The starting design is an 80-residue minibinder that rests two helices, its first and fourth, against the helical surface of an ESX-1 secretion-associated protein from Mycobacteriaceae.

Target sequence: MIIKLTTGDMRNIASTGHSQADDFSNVYNQVANLADDLAMSGMQGMAGPALSAKAAELRQQVHQHSETAKEKFLAVSGFADRTDEAEHERQSRIFSIQSL

Starting design: SLRLLKALLKAVRELKASGDRDRDPAEVADRLGREYGTPEERRVVREAVRLARRENPGATPAETLLMAAVALAEWLLSQQ

Structure prediction before any mutation:
Amino acid sequence: MIIKLTTGDMRNIASTGHSQADDFSNVYNQVANLADDLAMSGMQGMAGPALSAKAAELRQQVHQHSETAKEKFLAVSGFADRTDEAEHERQSRIFSIQSL
Amino acid sequence: SLRLLKALLKAVRELKASGDRDRDPAEVADRLGREYGTPEERRVVREAVRLARRENPGATPAETLLMAAVALAEWLLSQQ
Repeated sequence: MIIKLTTGDMRNIASTGHSQADDFSNVYNQVANLADDLAMSGMQGMAGPALSAKAAELRQQVHQHSETAKEKFLAVSGFADRTDEAEHERQSRIFSIQSL
Repeated sequence: SLRLLKALLKAVRELKASGDRDRDPAEVADRLGREYGTPEERRVVREAVRLARRENPGATPAETLLMAAVALAEWLLSQQ
């Protein structure tokens, strides 16, 4: 069975996607924060500078991924808005013709 | 999914808090991978533990698992 997406469905997808992107960033930043904490607290025998370098790389990668995801989900909600606007315009035209 | 990554972070915190230096990080990673990970995630974590022990032979179990968590996080990002 093929299920057709409504603009309401699209907005729910976008809202869920924003929440998932935030959860995603939070978990990855927690990994990076813990790596920095262990490197800075002097857990002996560790390559602390190596862990700090990895944490910086991870934060940068997470930032790029988060910005890309937000752009994609913003585009989805924008498409839903334009679709609703087009439908309102169509209904308004039909109503105007019927009144004549 | 982030289930395995979250499980690894929890294990790192617990090992750090307990100070347990005798726990086998490979065994911990394998157990968590079976419970929470996909087959691909399990392979990534297993290889990360192996490499971490080779490159950092003095690392504690917590440090070793953290290096595996970082590797899993990087791999997951590359799959997005």

Nothing here is measured: every structure and outcome is a computed prediction.

On binder helix 1, L2, L5, L9 and V12 cover a hydrophobic strip running from target F24 to L34, while R13 and K16 make polar contacts with target Q30 and D37. On helix 4, L66, V70, A73 and L77 extend the interface from target L38 to H65. Each trial makes replacements in the baseline, the best binder so far.

## Trial 1

Problem: Binder L2 touches target F24, V27 and Y28, K16 forms a salt bridge with target D37 and meets L38, and T60 has no stable contact. What does L2A+K16L+T60P do?

Solution: The design ranks lower, and no reliable binding arrangement emerges. Losing hydrophobic surface or the salt bridge could be responsible, but the three replacements cannot be separated.

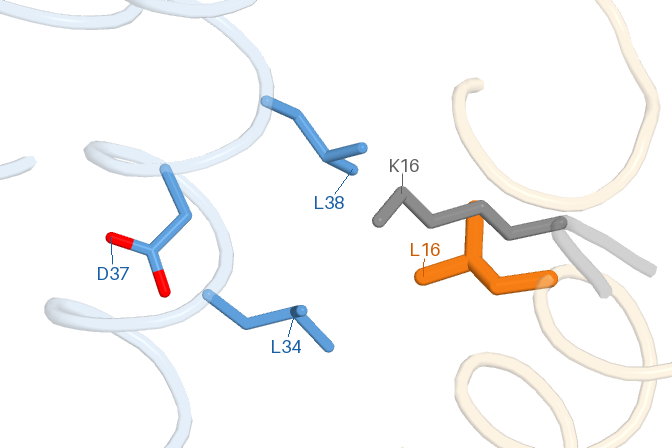
K16L near target L34, D37 and L38, with the old side chain gray, the new one orange and target residues blue. Throughout, dashed lines are the polar contacts of just the one model drawn; the description keeps to bonds found in a majority of the models.

## Trial 2

Problem: Binder L66 lies against target L34, A35 and L38. How does L66M fare?

Solution: Predicted affinity rises, and L66M enters the baseline. Methionine keeps those partners and adds target V31 and L51. Its longer, flexible chain probably fills this hydrophobic hollow more completely.

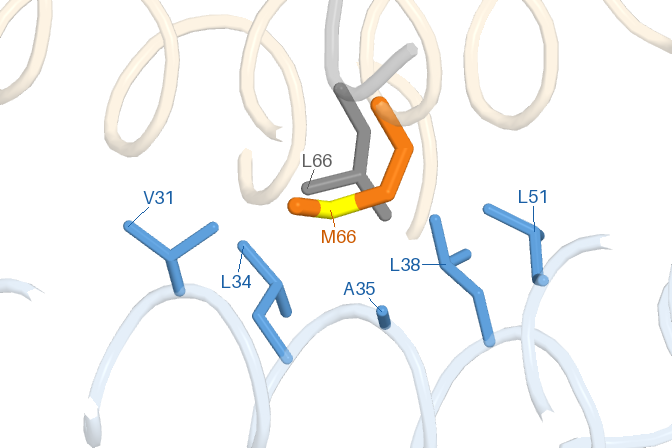
L66M among target V31, L34, A35, L38 and L51.

## Trial 3

Problem: In this baseline, binder loop residue T60 touches target M43. What follows from T60P alone?

Solution: The ranking holds steady, and the baseline stays. Proline has no lasting target contact, while binder E63 picks up target M43. The threonine contact appears dispensable.

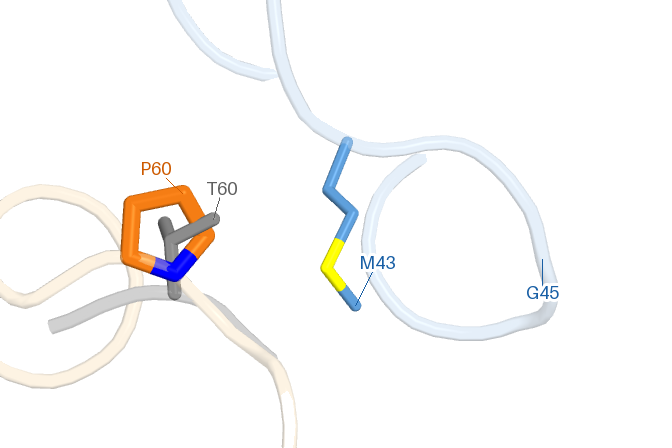
T60P beside target M43 and G45.

## Trial 4

Problem: Binder A73 faces target Y28, V31 and L58. What is the effect of A73I?

Solution: It is predicted to diminish binding and is dropped. Isoleucine meets the same three residues and adds a backbone hydrogen bond with target Y28. Its branched bulk may crowd a spot that alanine already fills.

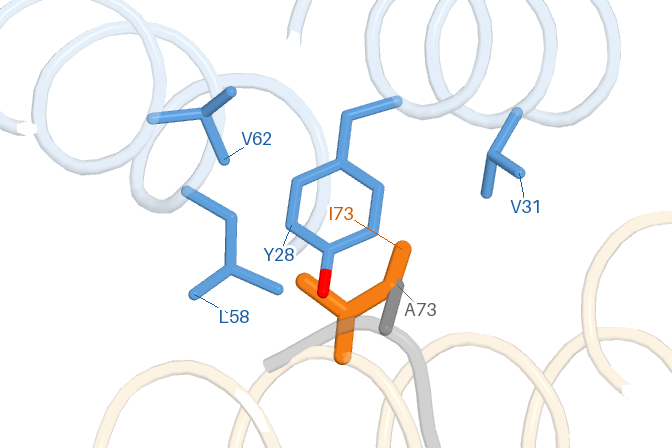
A73I with target Y28, V31, L58 and V62.

## Trial 5

Problem: Binder T60 still sits against target M43. How does T60L compare?

Solution: Predicted affinity is essentially unchanged, so threonine remains. Leucine, like proline, finds no regular partner, suggesting that this loop position contributes little.

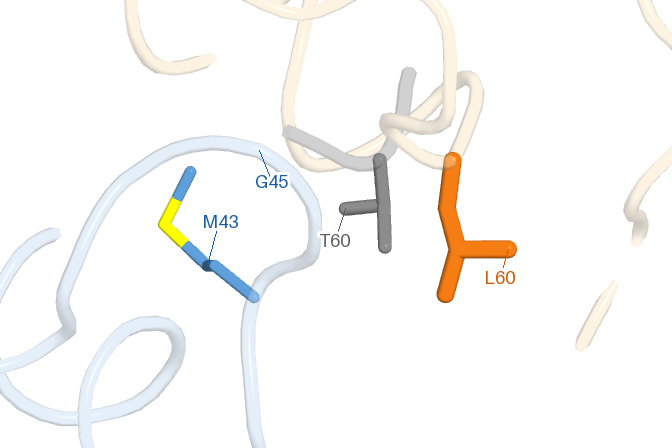
T60L near target M43 and G45.

## Trial 6

Problem: Binder A62, on helix 4, contacts target L38. What happens with A62D?

Solution: The design ranks level with the baseline and is not kept. Aspartate still touches target L38. The position is probably exposed enough for its charge to stay in water.

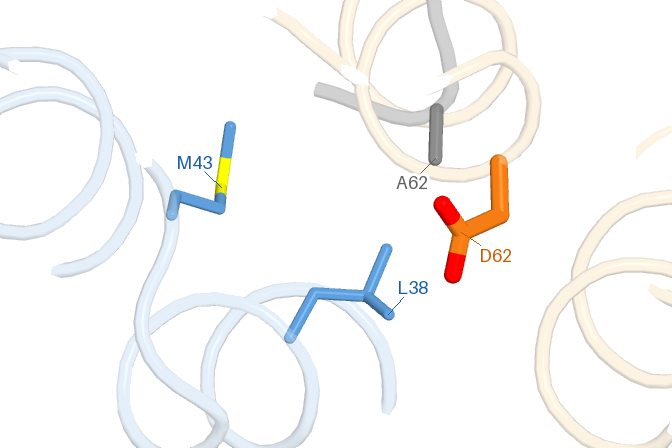
A62D beside target L38 and M43.

## Trial 7

Problem: Binder L15 only grazes target M43. What does L15I do?

Solution: Predicted binding hardly moves, and the baseline stands. Isoleucine makes no consistent target contact, and there was probably little to lose.

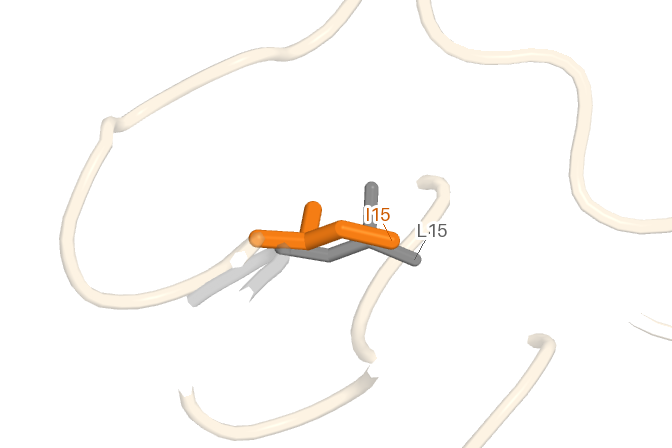
L15I, with no target residue close enough to draw.

## Trial 8

Problem: Binder L15 brushes target M43, E74 hydrogen-bonds to target Q61 near the like-charged E57, and L77 meets target Y28, Q61, V62 and H65. How does L15N+E74V+L77I fare?

Solution: It ranks about the same and is set aside. N15 has no persistent contact, V74 trades the polar interactions for target L58, and I77 keeps leucine's partners. The replacements may each be mild, or their effects may cancel.

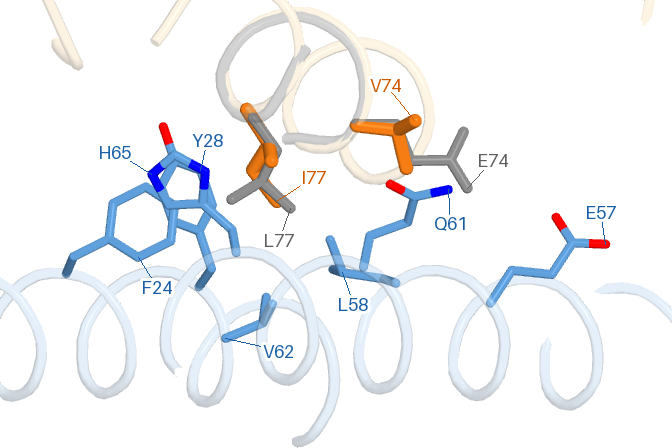
L77I and E74V with target F24, Y28, E57, L58, Q61, V62 and H65.

## Trial 9

Problem: Binder L77 lies against target Y28, Q61, V62 and H65. What comes of L77W?

Solution: Predicted affinity stays level, so leucine remains. Tryptophan also reaches target F24, but binder A73 loses target V31 and L58. The ring may gain surface at its neighbor's expense.

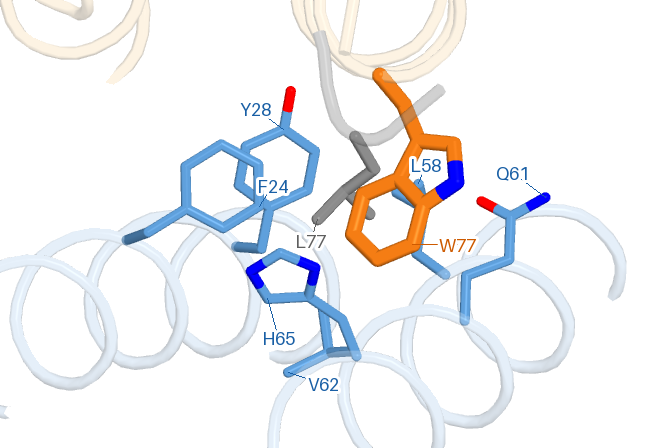
L77W among target F24, Y28, L58, Q61, V62 and H65.

## Trial 10

Problem: Binder M67 rests on target A47 and L51. What is the effect of M67R?

Solution: The replacement is predicted to boost binding and joins the baseline. Arginine merely skims target L51, so its own contacts do not explain the gain. Binder L5 and K6 regain target V27, and R13 its hydrogen bond to target Q30, hinting that the binder seats itself differently.

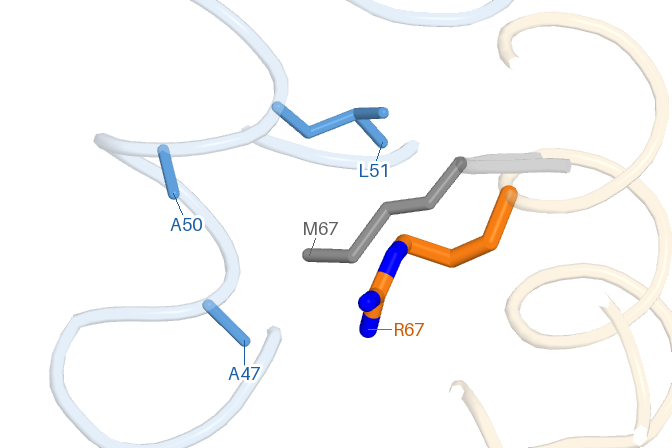
M67R near target A47, A50 and L51.

## Trial 11

Problem: Binder L9 sits against target Q30 and V31. How does L9F compare?

Solution: Predicted affinity falls sharply, and leucine stays. Phenylalanine adds target L34, but the hydrogen bond from binder R13 to target Q30 disappears, as do contacts from binder V70 and E74. The rigid ring probably disturbs the fit of both helices.

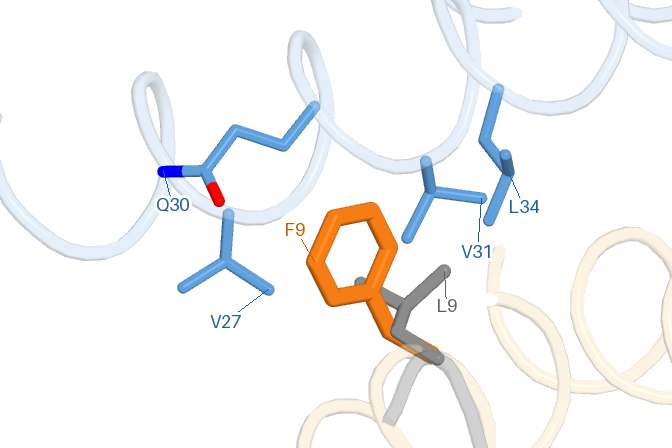
L9F with target V27, Q30, V31 and L34.

## Trial 12

Problem: Binder L5 covers target V27, Y28 and V31, and K6 touches target V27 and forms a salt bridge with D23. Binder A73 meets target L58 and Y28, with a backbone hydrogen bond to the latter. What does L5K+K6L+A73L do?

Solution: The design ranks far lower, with no dependable placement on the target, and is discarded. Charge in the hydrophobic strip, a lost salt bridge and crowding at binder position 73 are all plausible causes, though none is isolated.

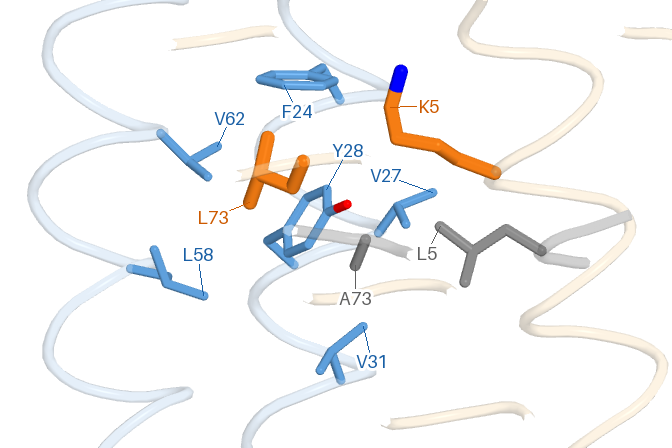
A73L and L5K with target F24, V27, Y28, V31, L58 and V62.

## Trial 13

Problem: Binder K6 pairs with target D23 and touches V27, L9 meets target Q30 and V31, and R13 hydrogen-bonds to target Q30 and touches L34. What follows from K6R+L9F+R13K?

Solution: Predicted affinity falls steeply, so the baseline is retained. R6 only grazes target V27, F9 adds target L34, and K13 keeps target L34 without the hydrogen bond. L9F alone caused a large drop, so it may account for this one without the other replacements.

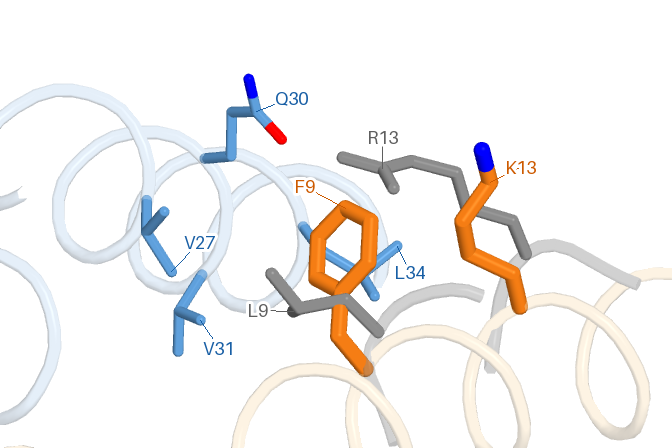
L9F and R13K beside target V27, Q30, V31 and L34.

## Trial 14

Problem: Binder K16 now touches only target L38. What happens with K16I?

Solution: The ranking is much the same, and lysine stays. Isoleucine keeps that contact, suggesting that a hydrocarbon surface serves here without a positive charge.

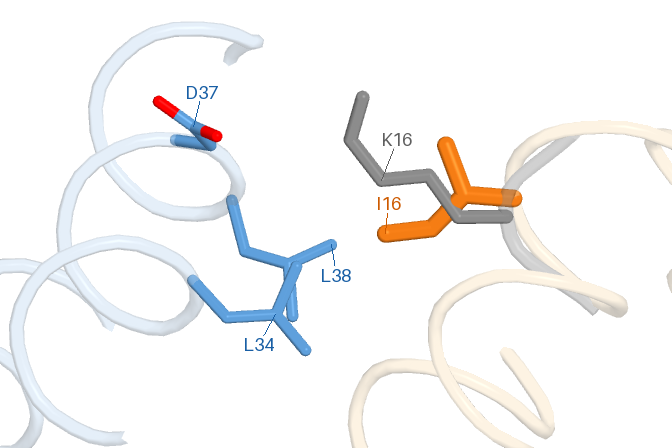
K16I near target L34, D37 and L38.

## Trial 15

Problem: Binder E74 touches target K54 and L58, forming a salt bridge with K54 while lying near the negative E57. How does E74D fare?

Solution: Predicted binding is about unchanged, and the replacement is not kept. The shorter aspartate preserves both contacts and the salt bridge while avoiding target E57. Any relief from repulsion seems small or is offset elsewhere.

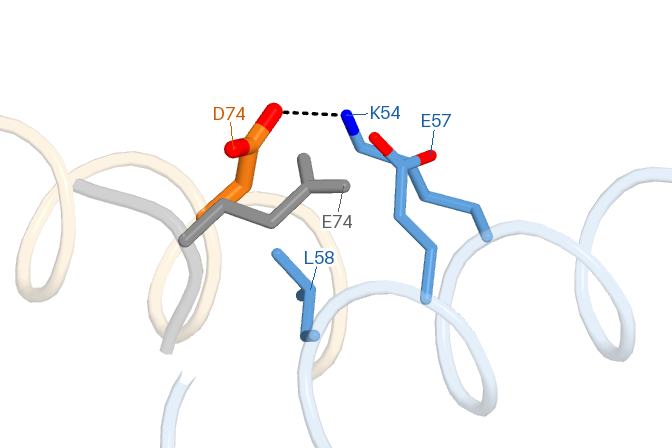
E74D with target K54, E57 and L58.

## Trial 16

Problem: Binder A11 has no stable target contact, and N56 brushes target Q44 and A47. Binder L77 meets target F24, Y28, Q61 and H65, with a backbone hydrogen bond to Y28. What does A11E+N56D+L77K do?

Solution: The design ranks higher, and all three replacements enter the baseline. E11 stays clear of the target, D56 skims target A47, and K77 lies along target L58, Q61 and V62. Binder M66 also regains target L51. Lysine's long stem and charged tip may suit this edge of the interface, but no replacement can be credited individually.

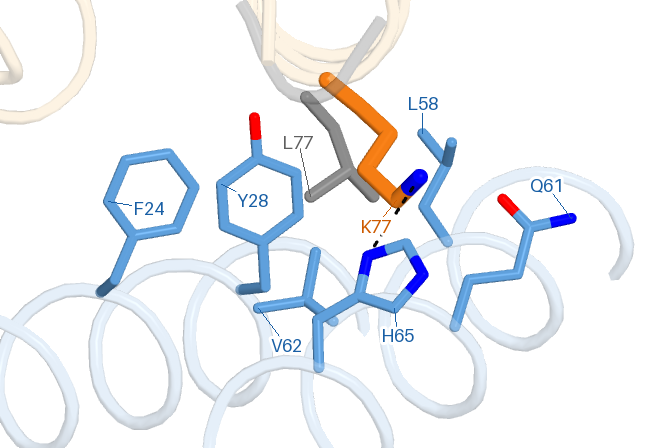
L77K among target F24, Y28, L58, Q61, V62 and H65.

## Trial 17

Problem: In this baseline, binder K16 touches target D37 and L38. What is the effect of K16R?

Solution: Predicted affinity holds level, and lysine remains. Arginine keeps both contacts and adds a hydrogen bond to the backbone of target D37. Competition from water may leave such a bond worth little.

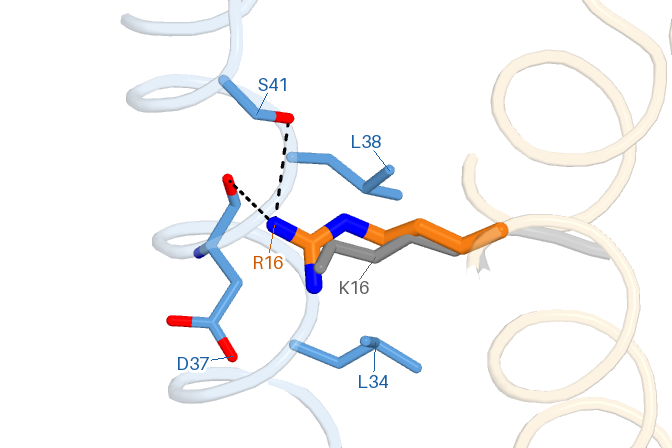
K16R beside target L34, D37, L38 and S41.

## Trial 18

Problem: Binder L5 covers target V27, Y28 and V31, E63 touches target M43, and L76 grazes target Y28. How does L5W+E63D+L76V compare?

Solution: It is predicted to diminish binding greatly and is dropped, as no convincing complex emerges. Tryptophan may be too large for the space leucine fills, though the other two replacements could contribute.

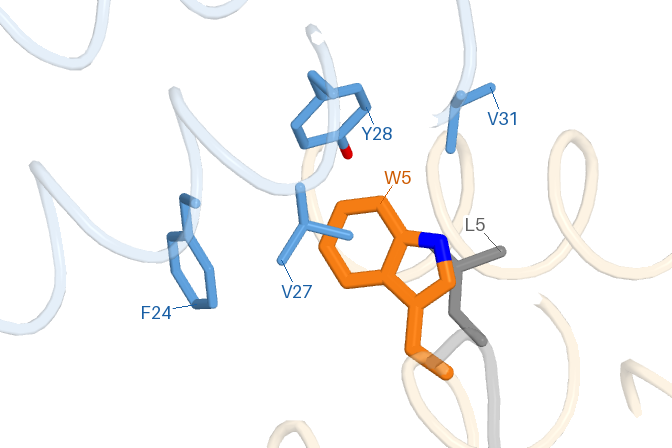
L5W with target F24, V27, Y28 and V31.

## What this target favors

The best design is the baseline from trial 16, carrying A11E+N56D+L66M+M67R+L77K. It ranks far higher than the start, and its interface is predicted with confidence.

Final design: SLRLLKALLKEVRELKASGDRDRDPAEVADRLGREYGTPEERRVVREAVRLARREDPGATPAETLMRAAVALAEWLKSQQ

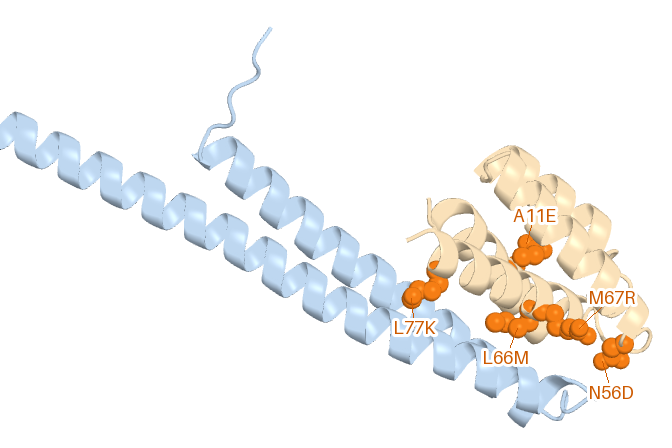
The final complex, with the target pale blue, the binder pale orange and side chains that differ from the start as orange spheres.

The predictions favor closely fitted aliphatic side chains over the target's hydrophobic strip of F24, V27, Y28, V31, L34 and L38. Binder L2, L5, L9 and V12 supply them from helix 1. On helix 4, they favor flexible methionine at 66, which joins V70 in reaching target L51, and small alanine at 73, facing target Y28 and V31.

Around this core, binder K6 pairs with target D23, R13 with target Q30 and E74 with target K54, although no trial shows that any one pairing is essential. Arginine is favored over methionine at binder position 67, and lysine at 77 is favored in combination with E11 and D56. Binder positions 15, 16, 60, 62 and 74 tolerate the single replacements tried without a predicted gain.

The predictions argue most clearly against extra bulk in the core, namely phenylalanine at binder position 9 and isoleucine at 73. Shrinking L2, or putting a charge or large ring in place of L5, also looks risky, though that evidence comes only from combined replacements.